# Varying a minibinder against a Corynebacterium DUF6457 protein

The target, a DUF6457 domain-containing protein from Corynebacterium: MAREESLQSTHAWLAALAEEFGISPALVRELVGDILKLTADVAHNGPSRPAAPTTAFLVGLAAGQADLPQDETAQAEKVRALIARTGELLKRYDTGGADEQD

The starting design, a 63-residue minibinder: NNDSEEIEILTAAIASFVAGMLYAKSKSKKTRKIARKIFAKQLAKFFPDEEAKKVLKLVSKLN

Predicted complex (target, then binder):
């Protein structure tokens, strides 16, 4: 479908942006899945569906402000930590903050 | 139906993530403007213009 083609075009676009600004294309490829998972969580459990792209923007901003190491594995781990912290924050502000314990 | 909306949200999120990184790493006003336009385009898919403008104003203050 056209939307699946748009997602594939987005991967190519992200690779081009990564190269333009010195971000490893491998890092982007590794992180796409993590970003997609966080975004789905925000869209499903967050305050509103539009919060999903806004959250992703802010995570990207935080990652870009961080003093990332040149080692690609360490870069990915630092960005994954930011993603994980965002997910934990979502749980605290998603009115059902308890982890489904009755 | 849910699949189509989820794909659109995920695509917007990926683009917005890259835009945020680009904004933060940019050394030029021109490049930051491009990053804001990419993000604004993704917001426009989901928000009425009024809400999108509020978010964009907050982002522009990060400059």
């Amino acid at each position: 479908m056209a939307r699946e083609e748009s997602l594939q075009s987005t991967h190519a676009w992200l690779a081009a942006l990564a190269e333009e600004f010195g971000i490893s294309p491998a890092l982007v490829r590794e992180l796409v899945g993590d970003i997609l998972k966080l975004t789905a969580d925000v869209a499903h459990n967050g305050p509103s569906r539009p919060a999903a792209p806004t959250t992703a923007f802010l995570v990207g901003l935080a990652a870009g402000q961080a003093d990332l190491p040149q080692d690609e594995t360490a870069q990915a781990e630092k960005v994954r930590a930011l993603i994980a912290r965002t997910g934990e924050l979502l749980k605290r502000y998603d009115t059902g903050g308890a982890d489904e314990q009755d | 139906n849910n699949d189509s909306e989820e794909i659109e949200i995920l695509t917007a999120a990926i683009a917005s993530f890259v835009a945020g990184m680009l904004y933060a790493k940019s050394k030029s006003k021109k490049t930051r403007k491009i990053a804001r336009k990419i993000f604004a385009k993704q917001l426009a898919k989901f928000f009425p213009d009024e809400e999108a403008k509020k978010v964009l104003k907050l982002v522009s203050k990060l400059n």

The site is mostly helical and hydrophobic, with target residues such as Leu14, Phe21, Leu36 and Phe57 alongside the polar His44 and Arg49. The binder's first helix supplies most of the contacts, supported by its other two helices and its loops.

All structures and outcomes here are computed predictions, not measurements. Each variant alters the best design so far, and its changes carry forward only if predicted binding improves.

## Glu5Asp and Ala13Thr

In the binder's first helix, Glu5 forms a salt bridge with target Arg49, and Ala13 rests against target Thr39. In this variant, the binder's predicted hold is about unchanged. Asp5 loses the bridge while Thr13 keeps its contact, suggesting that the bridge is dispensable.

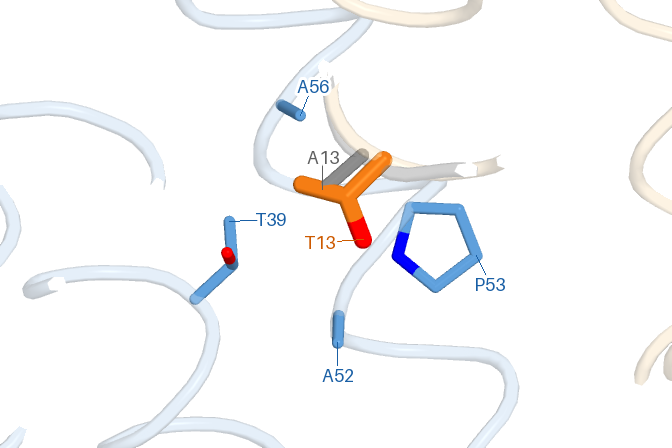
Ala13Thr beside target Thr39, Pro53 and Ala56, with the old side chain gray, the new one orange and target residues blue. In every panel, a dashed line is a polar contact in that particular model; some don't hold up in repeat predictions, and the text doesn't count them.

## Glu5Tyr and Phe39Ser

Glu5 pairs with target Arg49, while Phe39, in the second helix, lies against target Thr54 and Phe57. This is probably a far worse binder. No reliable bound structure emerges, so lost aromatic packing is only a possible cause.

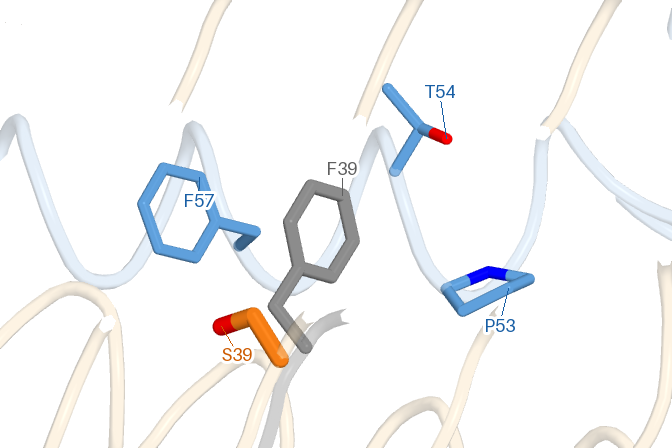
Phe39Ser near target Pro53, Thr54 and Phe57.

## Ala13Gly and Ile14Leu

Ala13 meets target Thr39, and Ile14 meets target Thr10, Leu14 and Leu36. Against the starting design, the predicted advantage goes to the variant, so both changes stay.

Gly13 only grazes the surface, while the new leucine reaches target Val32 and Ile35. Removing a methyl group may let the helix settle closer, or leucine's shape may fit better.

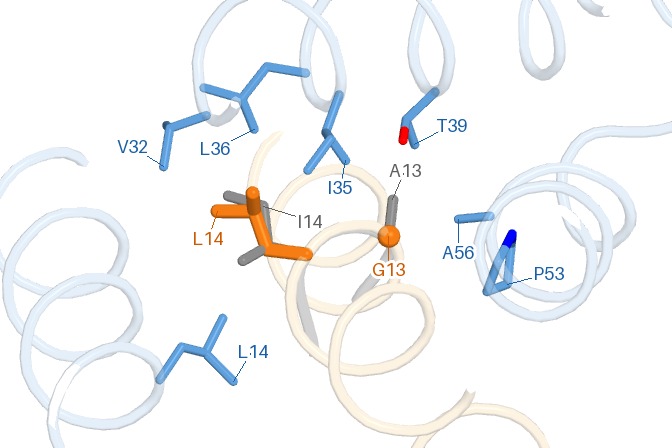
Ile14Leu and Ala13Gly among target Val32, Ile35, Leu36 and Thr39.

## Ala19Phe and Ala24Thr

Further along the first helix, Ala19 touches target Phe57, and Ala24 touches target Leu61, Gly64 and Gln65. The variant should bind far less avidly than the best design so far. Its placement is uncertain, but larger side chains plausibly crowd these close contacts.

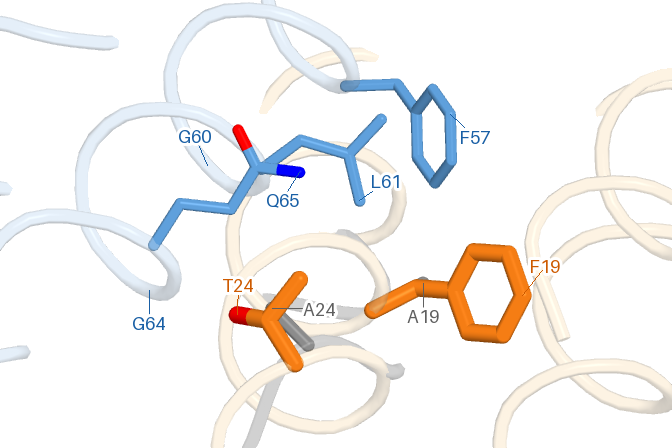
Ala24Thr and Ala19Phe near target Phe57, Leu61 and Gly64.

## Leu10Phe and Phe47Tyr

Leu10 contacts target Leu36, Thr39 and Ala40, while Phe47, in a binder loop, covers target Pro50. The pair hardly moves predicted binding. Phe10 keeps only target Leu36, and Tyr47 stays on the proline. New packing elsewhere, including binder Tyr23 on target Phe57, may compensate.

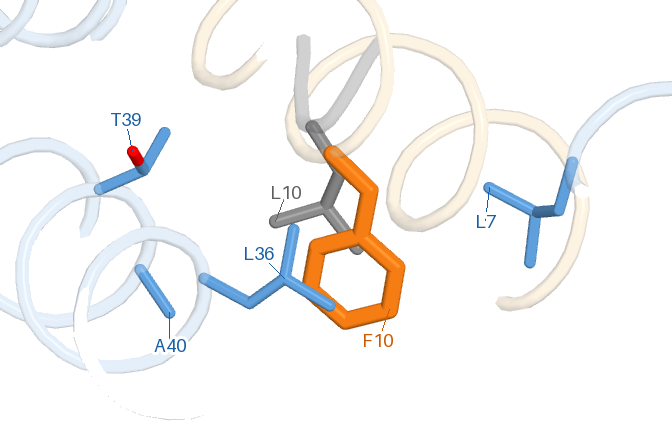
Leu10Phe beside target Leu36, Thr39 and Ala40.

## Met21Phe and Leu22Ile

Met21 sits against target Ile23, Gly60 and Ala63, and Leu22 against target Phe21. Under these changes, the interface is expected to be about as strong as before. The new ring adds target Gly64 and Leu68, and Ile22 adds target Leu17, so extra contacts alone do not ensure a gain.

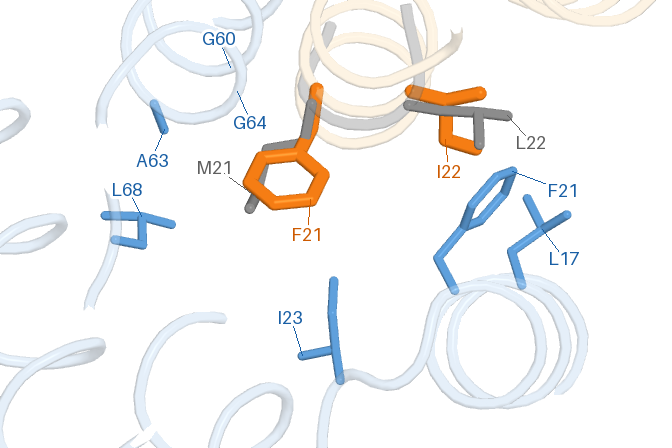
Met21Phe and Leu22Ile among target Leu17, Phe21, Gly60 and Leu68.

## Leu22Ile and Phe47Leu

Leu22 touches target Phe21, and Phe47 touches target Pro50. Here the binder's modelled hold is stronger, and both changes carry forward.

Ile22 spans target Leu17, Phe21 and Ile23, while Leu47 keeps the proline contact. Isoleucine may suit this hydrophobic patch, but it also appears in the preceding tie, and neither change can take sole credit.

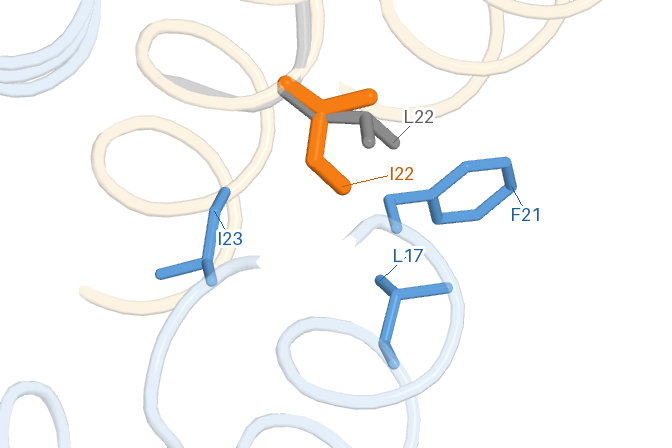
Leu22Ile beside target Leu17, Phe21 and Ile23.

## Phe17Ser and Lys25Arg

Phe17 nestles among target Ile35, Ala56, Val59, Gly60 and Val79, and Lys25 leans on target Ile23 and Gly64. The predicted verdict is a worse binder. Ser17 keeps only target Ile35 and Ala56, and Arg25 only target Gly64. Small, polar serine probably leaves a greasy pocket underfilled.

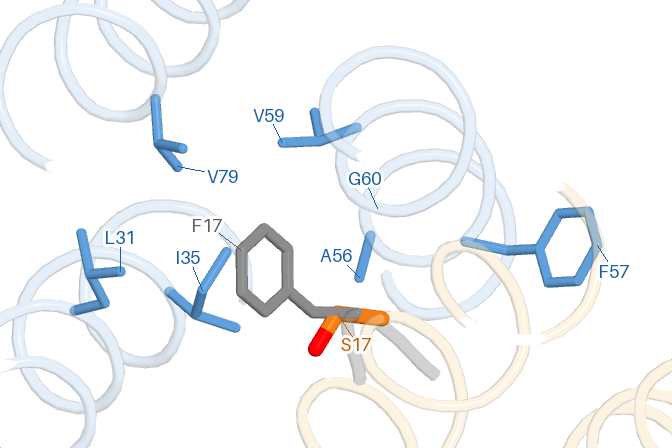
Phe17Ser among target Ile35, Ala56, Val59 and Val79.

## Ala24Tyr and Leu47Met

Ala24 faces target Leu61, Gly64 and Gln65, and Leu47 faces target Pro50. In predicted binding, the advantage goes to the best design so far. Both replacements keep the same partners, so the contacts do not explain the loss.

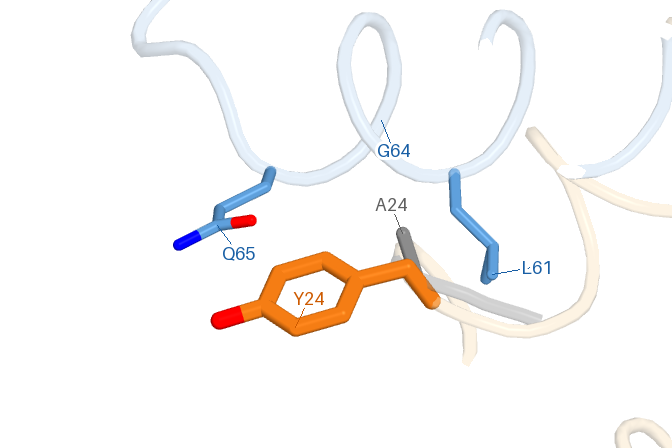
Ala24Tyr beside target Leu61, Gly64 and Gln65.

## Phe17Lys and Lys25Gly

Phe17 fills the pocket around target Val59 and Val79, while Lys25 meets target Ile23 and Gly64. This binder should bind much less avidly. Lys17 reaches neither valine, and Gly25 makes only faint contact. A charge in a hydrophobic pocket is probably costly, though lost packing at position 25 may contribute.

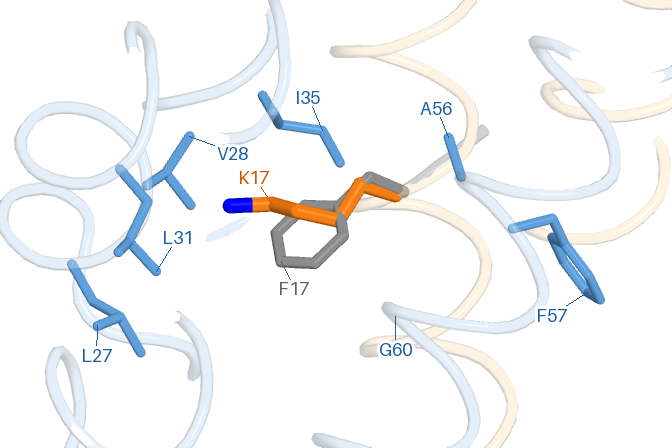
Phe17Lys among target Leu31, Ile35, Ala56 and Gly60.

## Leu10Trp and Gly13Met

Leu10 lies on target Leu36, Thr39 and Ala40, and Gly13 skims target Ile35, Thr39, Pro53 and Ala56. These changes sharply impair predicted binding.

Trp10 now meets target Leu7 and Leu36, Met13 reaches target Leu38 and Ala52, and binder Glu6 loses its hydrogen bond to target His44. The added bulk may push the helix out of position.

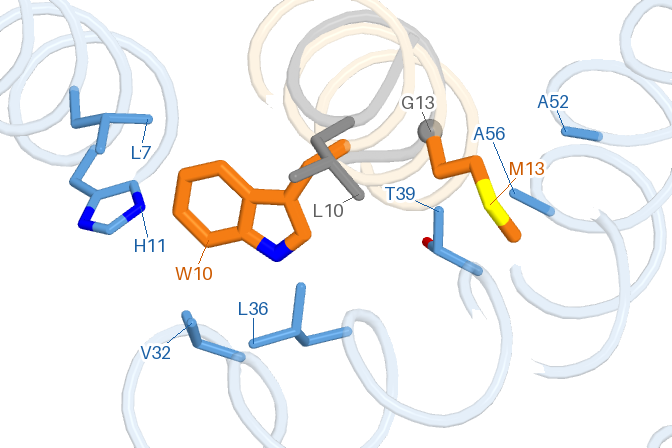
Leu10Trp and Gly13Met near target Leu7, Leu36, Thr39 and Ala52.

## Glu5Asp and Val18Ile

Glu5 by now only brushes target Arg49, while Val18 contacts target Leu14, Ala18 and Val28. The modelled interface becomes neither clearly stronger nor weaker. Asp5 remains peripheral and Ile18 gives up target Val28, with nearby gains and losses apparently balancing.

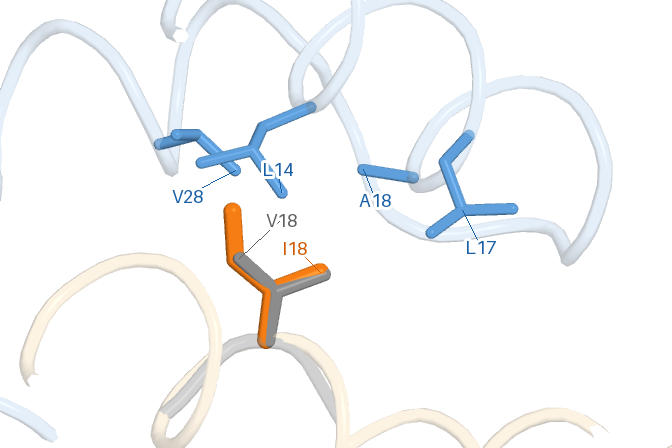
Val18Ile among target Leu14, Leu17, Ala18 and Val28.

## Ile7Ala and Ile9Gln

Early in the first helix, Ile7 touches target Arg3 and Ile9 touches target Ala52. In this variant, the predicted hold is weaker. Both new residues make only glancing contact, and the hydrogen bond to target His44 disappears. This end of the helix may need nonpolar bulk to stay seated.

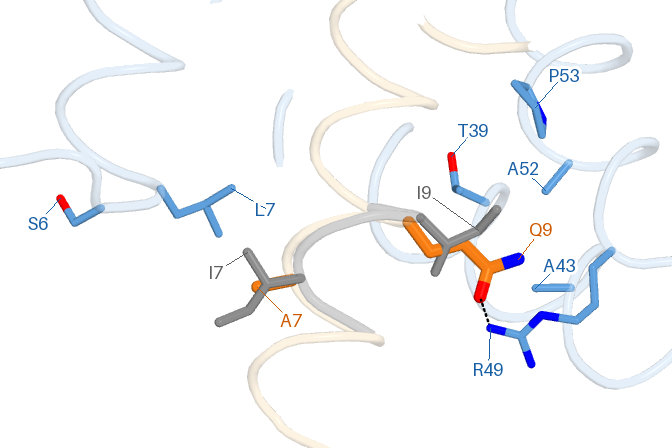
Ile9Gln and Ile7Ala near target Leu7, Ala43, Arg49 and Ala52.

## Gly20Pro and Phe39Val

Gly20 lightly touches target Phe57, Gly60 and Leu61, and Phe39 presses on target Thr54 and Phe57. The result is probably a much poorer binder, with no dependable pose to inspect. Proline could distort the first helix, and valine offers less packing surface than a ring.

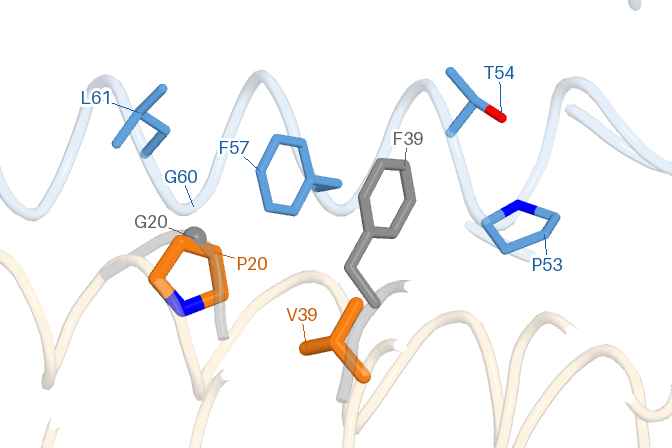
Gly20Pro and Phe39Val near target Thr54, Phe57, Gly60 and Leu61.

## Ala24Gly and Arg36Met

Ala24 contacts target Leu61, Gly64 and Gln65, while Arg36, in the second helix, has no consistent target partner. The computed comparison favors the variant, and both changes stay.

Met36 settles against target Phe57, Gly24 makes lighter contact, and binder Gly20 gains a backbone hydrogen bond with target Leu61. Closer backbones, added hydrophobic packing or both could be responsible.

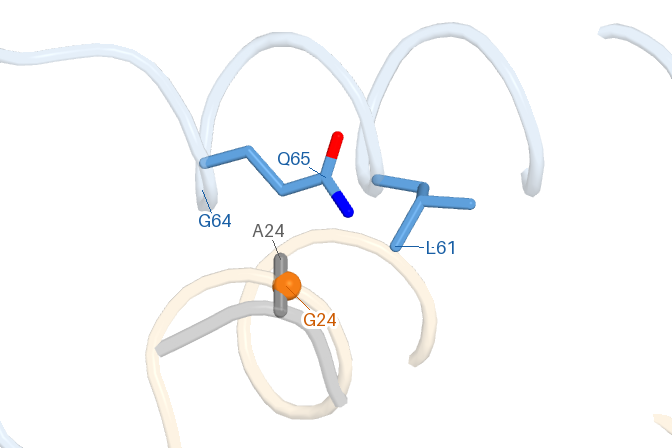
Ala24Gly beside target Leu61, Gly64 and Gln65.

## Leu14His and Ala15Ile

Binder Leu14 touches the target's Leu14, Val32 and Ile35, and Ala15 just reaches that same target leucine. The variant should bind more avidly than the best design so far, so both changes are kept.

His14 contacts target His11, Leu14, Val32 and Leu36, while Ile15 covers target Thr10, Trp13 and Leu14. Histidine may suit this partly polar edge, and isoleucine may fill unused space.

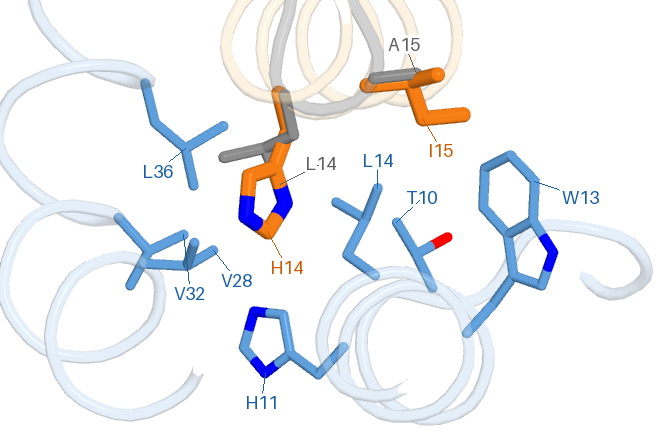
Leu14His and Ala15Ile among target Thr10, His11, Trp13 and Leu14.

## Ile9Asn and Leu43Phe

Ile9 rests on target Arg49 and Ala52, and Leu43, in the second helix, on target Pro50. This pair impairs predicted binding.

Phe43 keeps the proline contact, but Asn9 scarcely engages, and binder Glu6 and Leu10 lose contacts. A polar residue at position 9 may again loosen the helix, even though the Glu5 salt bridge returns.

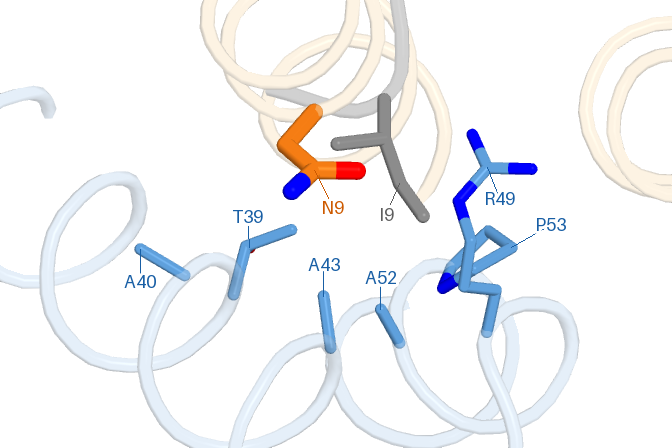
Ile9Asn near target Thr39, Ala43, Arg49 and Ala52.

## Gly13Gln and Gly20Gln

Gly13 lies close to target Thr39 and Ala56, and Gly20 shares a backbone hydrogen bond with target Leu61. Under these changes, the interface is expected to become far weaker. The binder cannot be placed with confidence, perhaps because glutamine has no room at one or both positions.

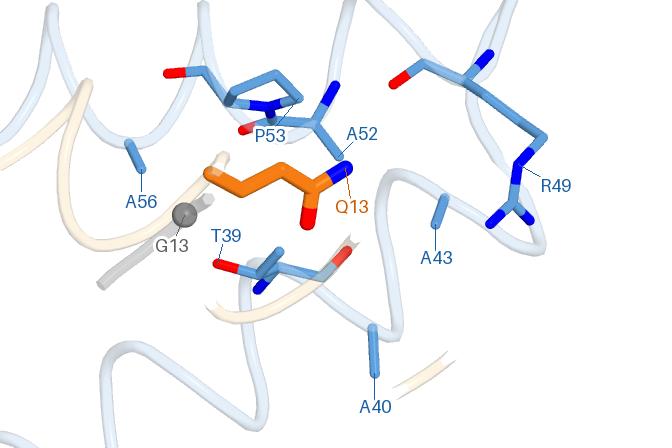
Gly13Gln, laid onto the earlier design's pose, near target Thr39, Pro53 and Ala56.

## The final design

The best design overall is the variant that adds Leu14His and Ala15Ile: NNDSEEIEILTAGHISFVAGMIYGKSKSKKTRKIAMKIFAKQLAKFLPDEEAKKVLKLVSKLN

Relative to the start, it carries Ala13Gly, Ile14His, Ala15Ile, Leu22Ile, Ala24Gly, Arg36Met and Phe47Leu. It is predicted to bind far better, with a confidently modelled interface.

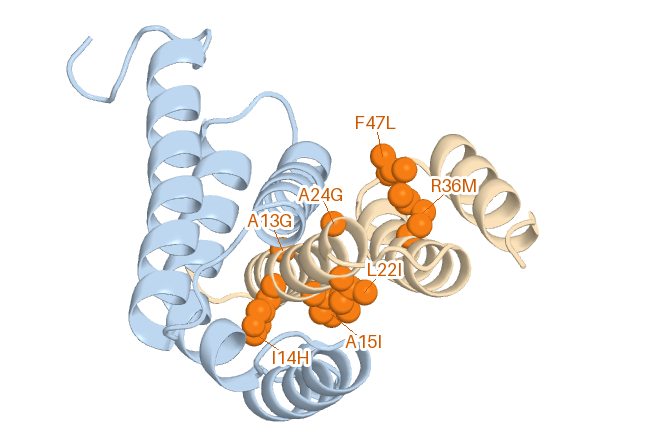
The final complex, with the target pale blue, the binder pale orange and side chains that differ from the start as orange spheres.

## What this target wants

The predictions favor a first helix that combines hydrophobic anchors with very small residues where it runs closest to the target. Because the changes come in pairs, individual preferences remain inferences.

The favored anchors are Phe17 in the pocket by target Val59 and Val79, Ile9 by target Ala52, Ile15 by target Trp13 and Ile22 by target Phe21. Glycine suits binder positions 13, 20 and 24, and histidine fits at 14. Beyond that helix, Met36 and Phe39 cover target Phe57, while Leu43 and Leu47 cover target Pro50.

The predictions argue against bulky residues at the glycine positions, proline within the first helix, polar replacements for Ile9 or Phe17, and shrinking Phe39. Close nonpolar packing appears to matter more than the salt bridge to target Arg49.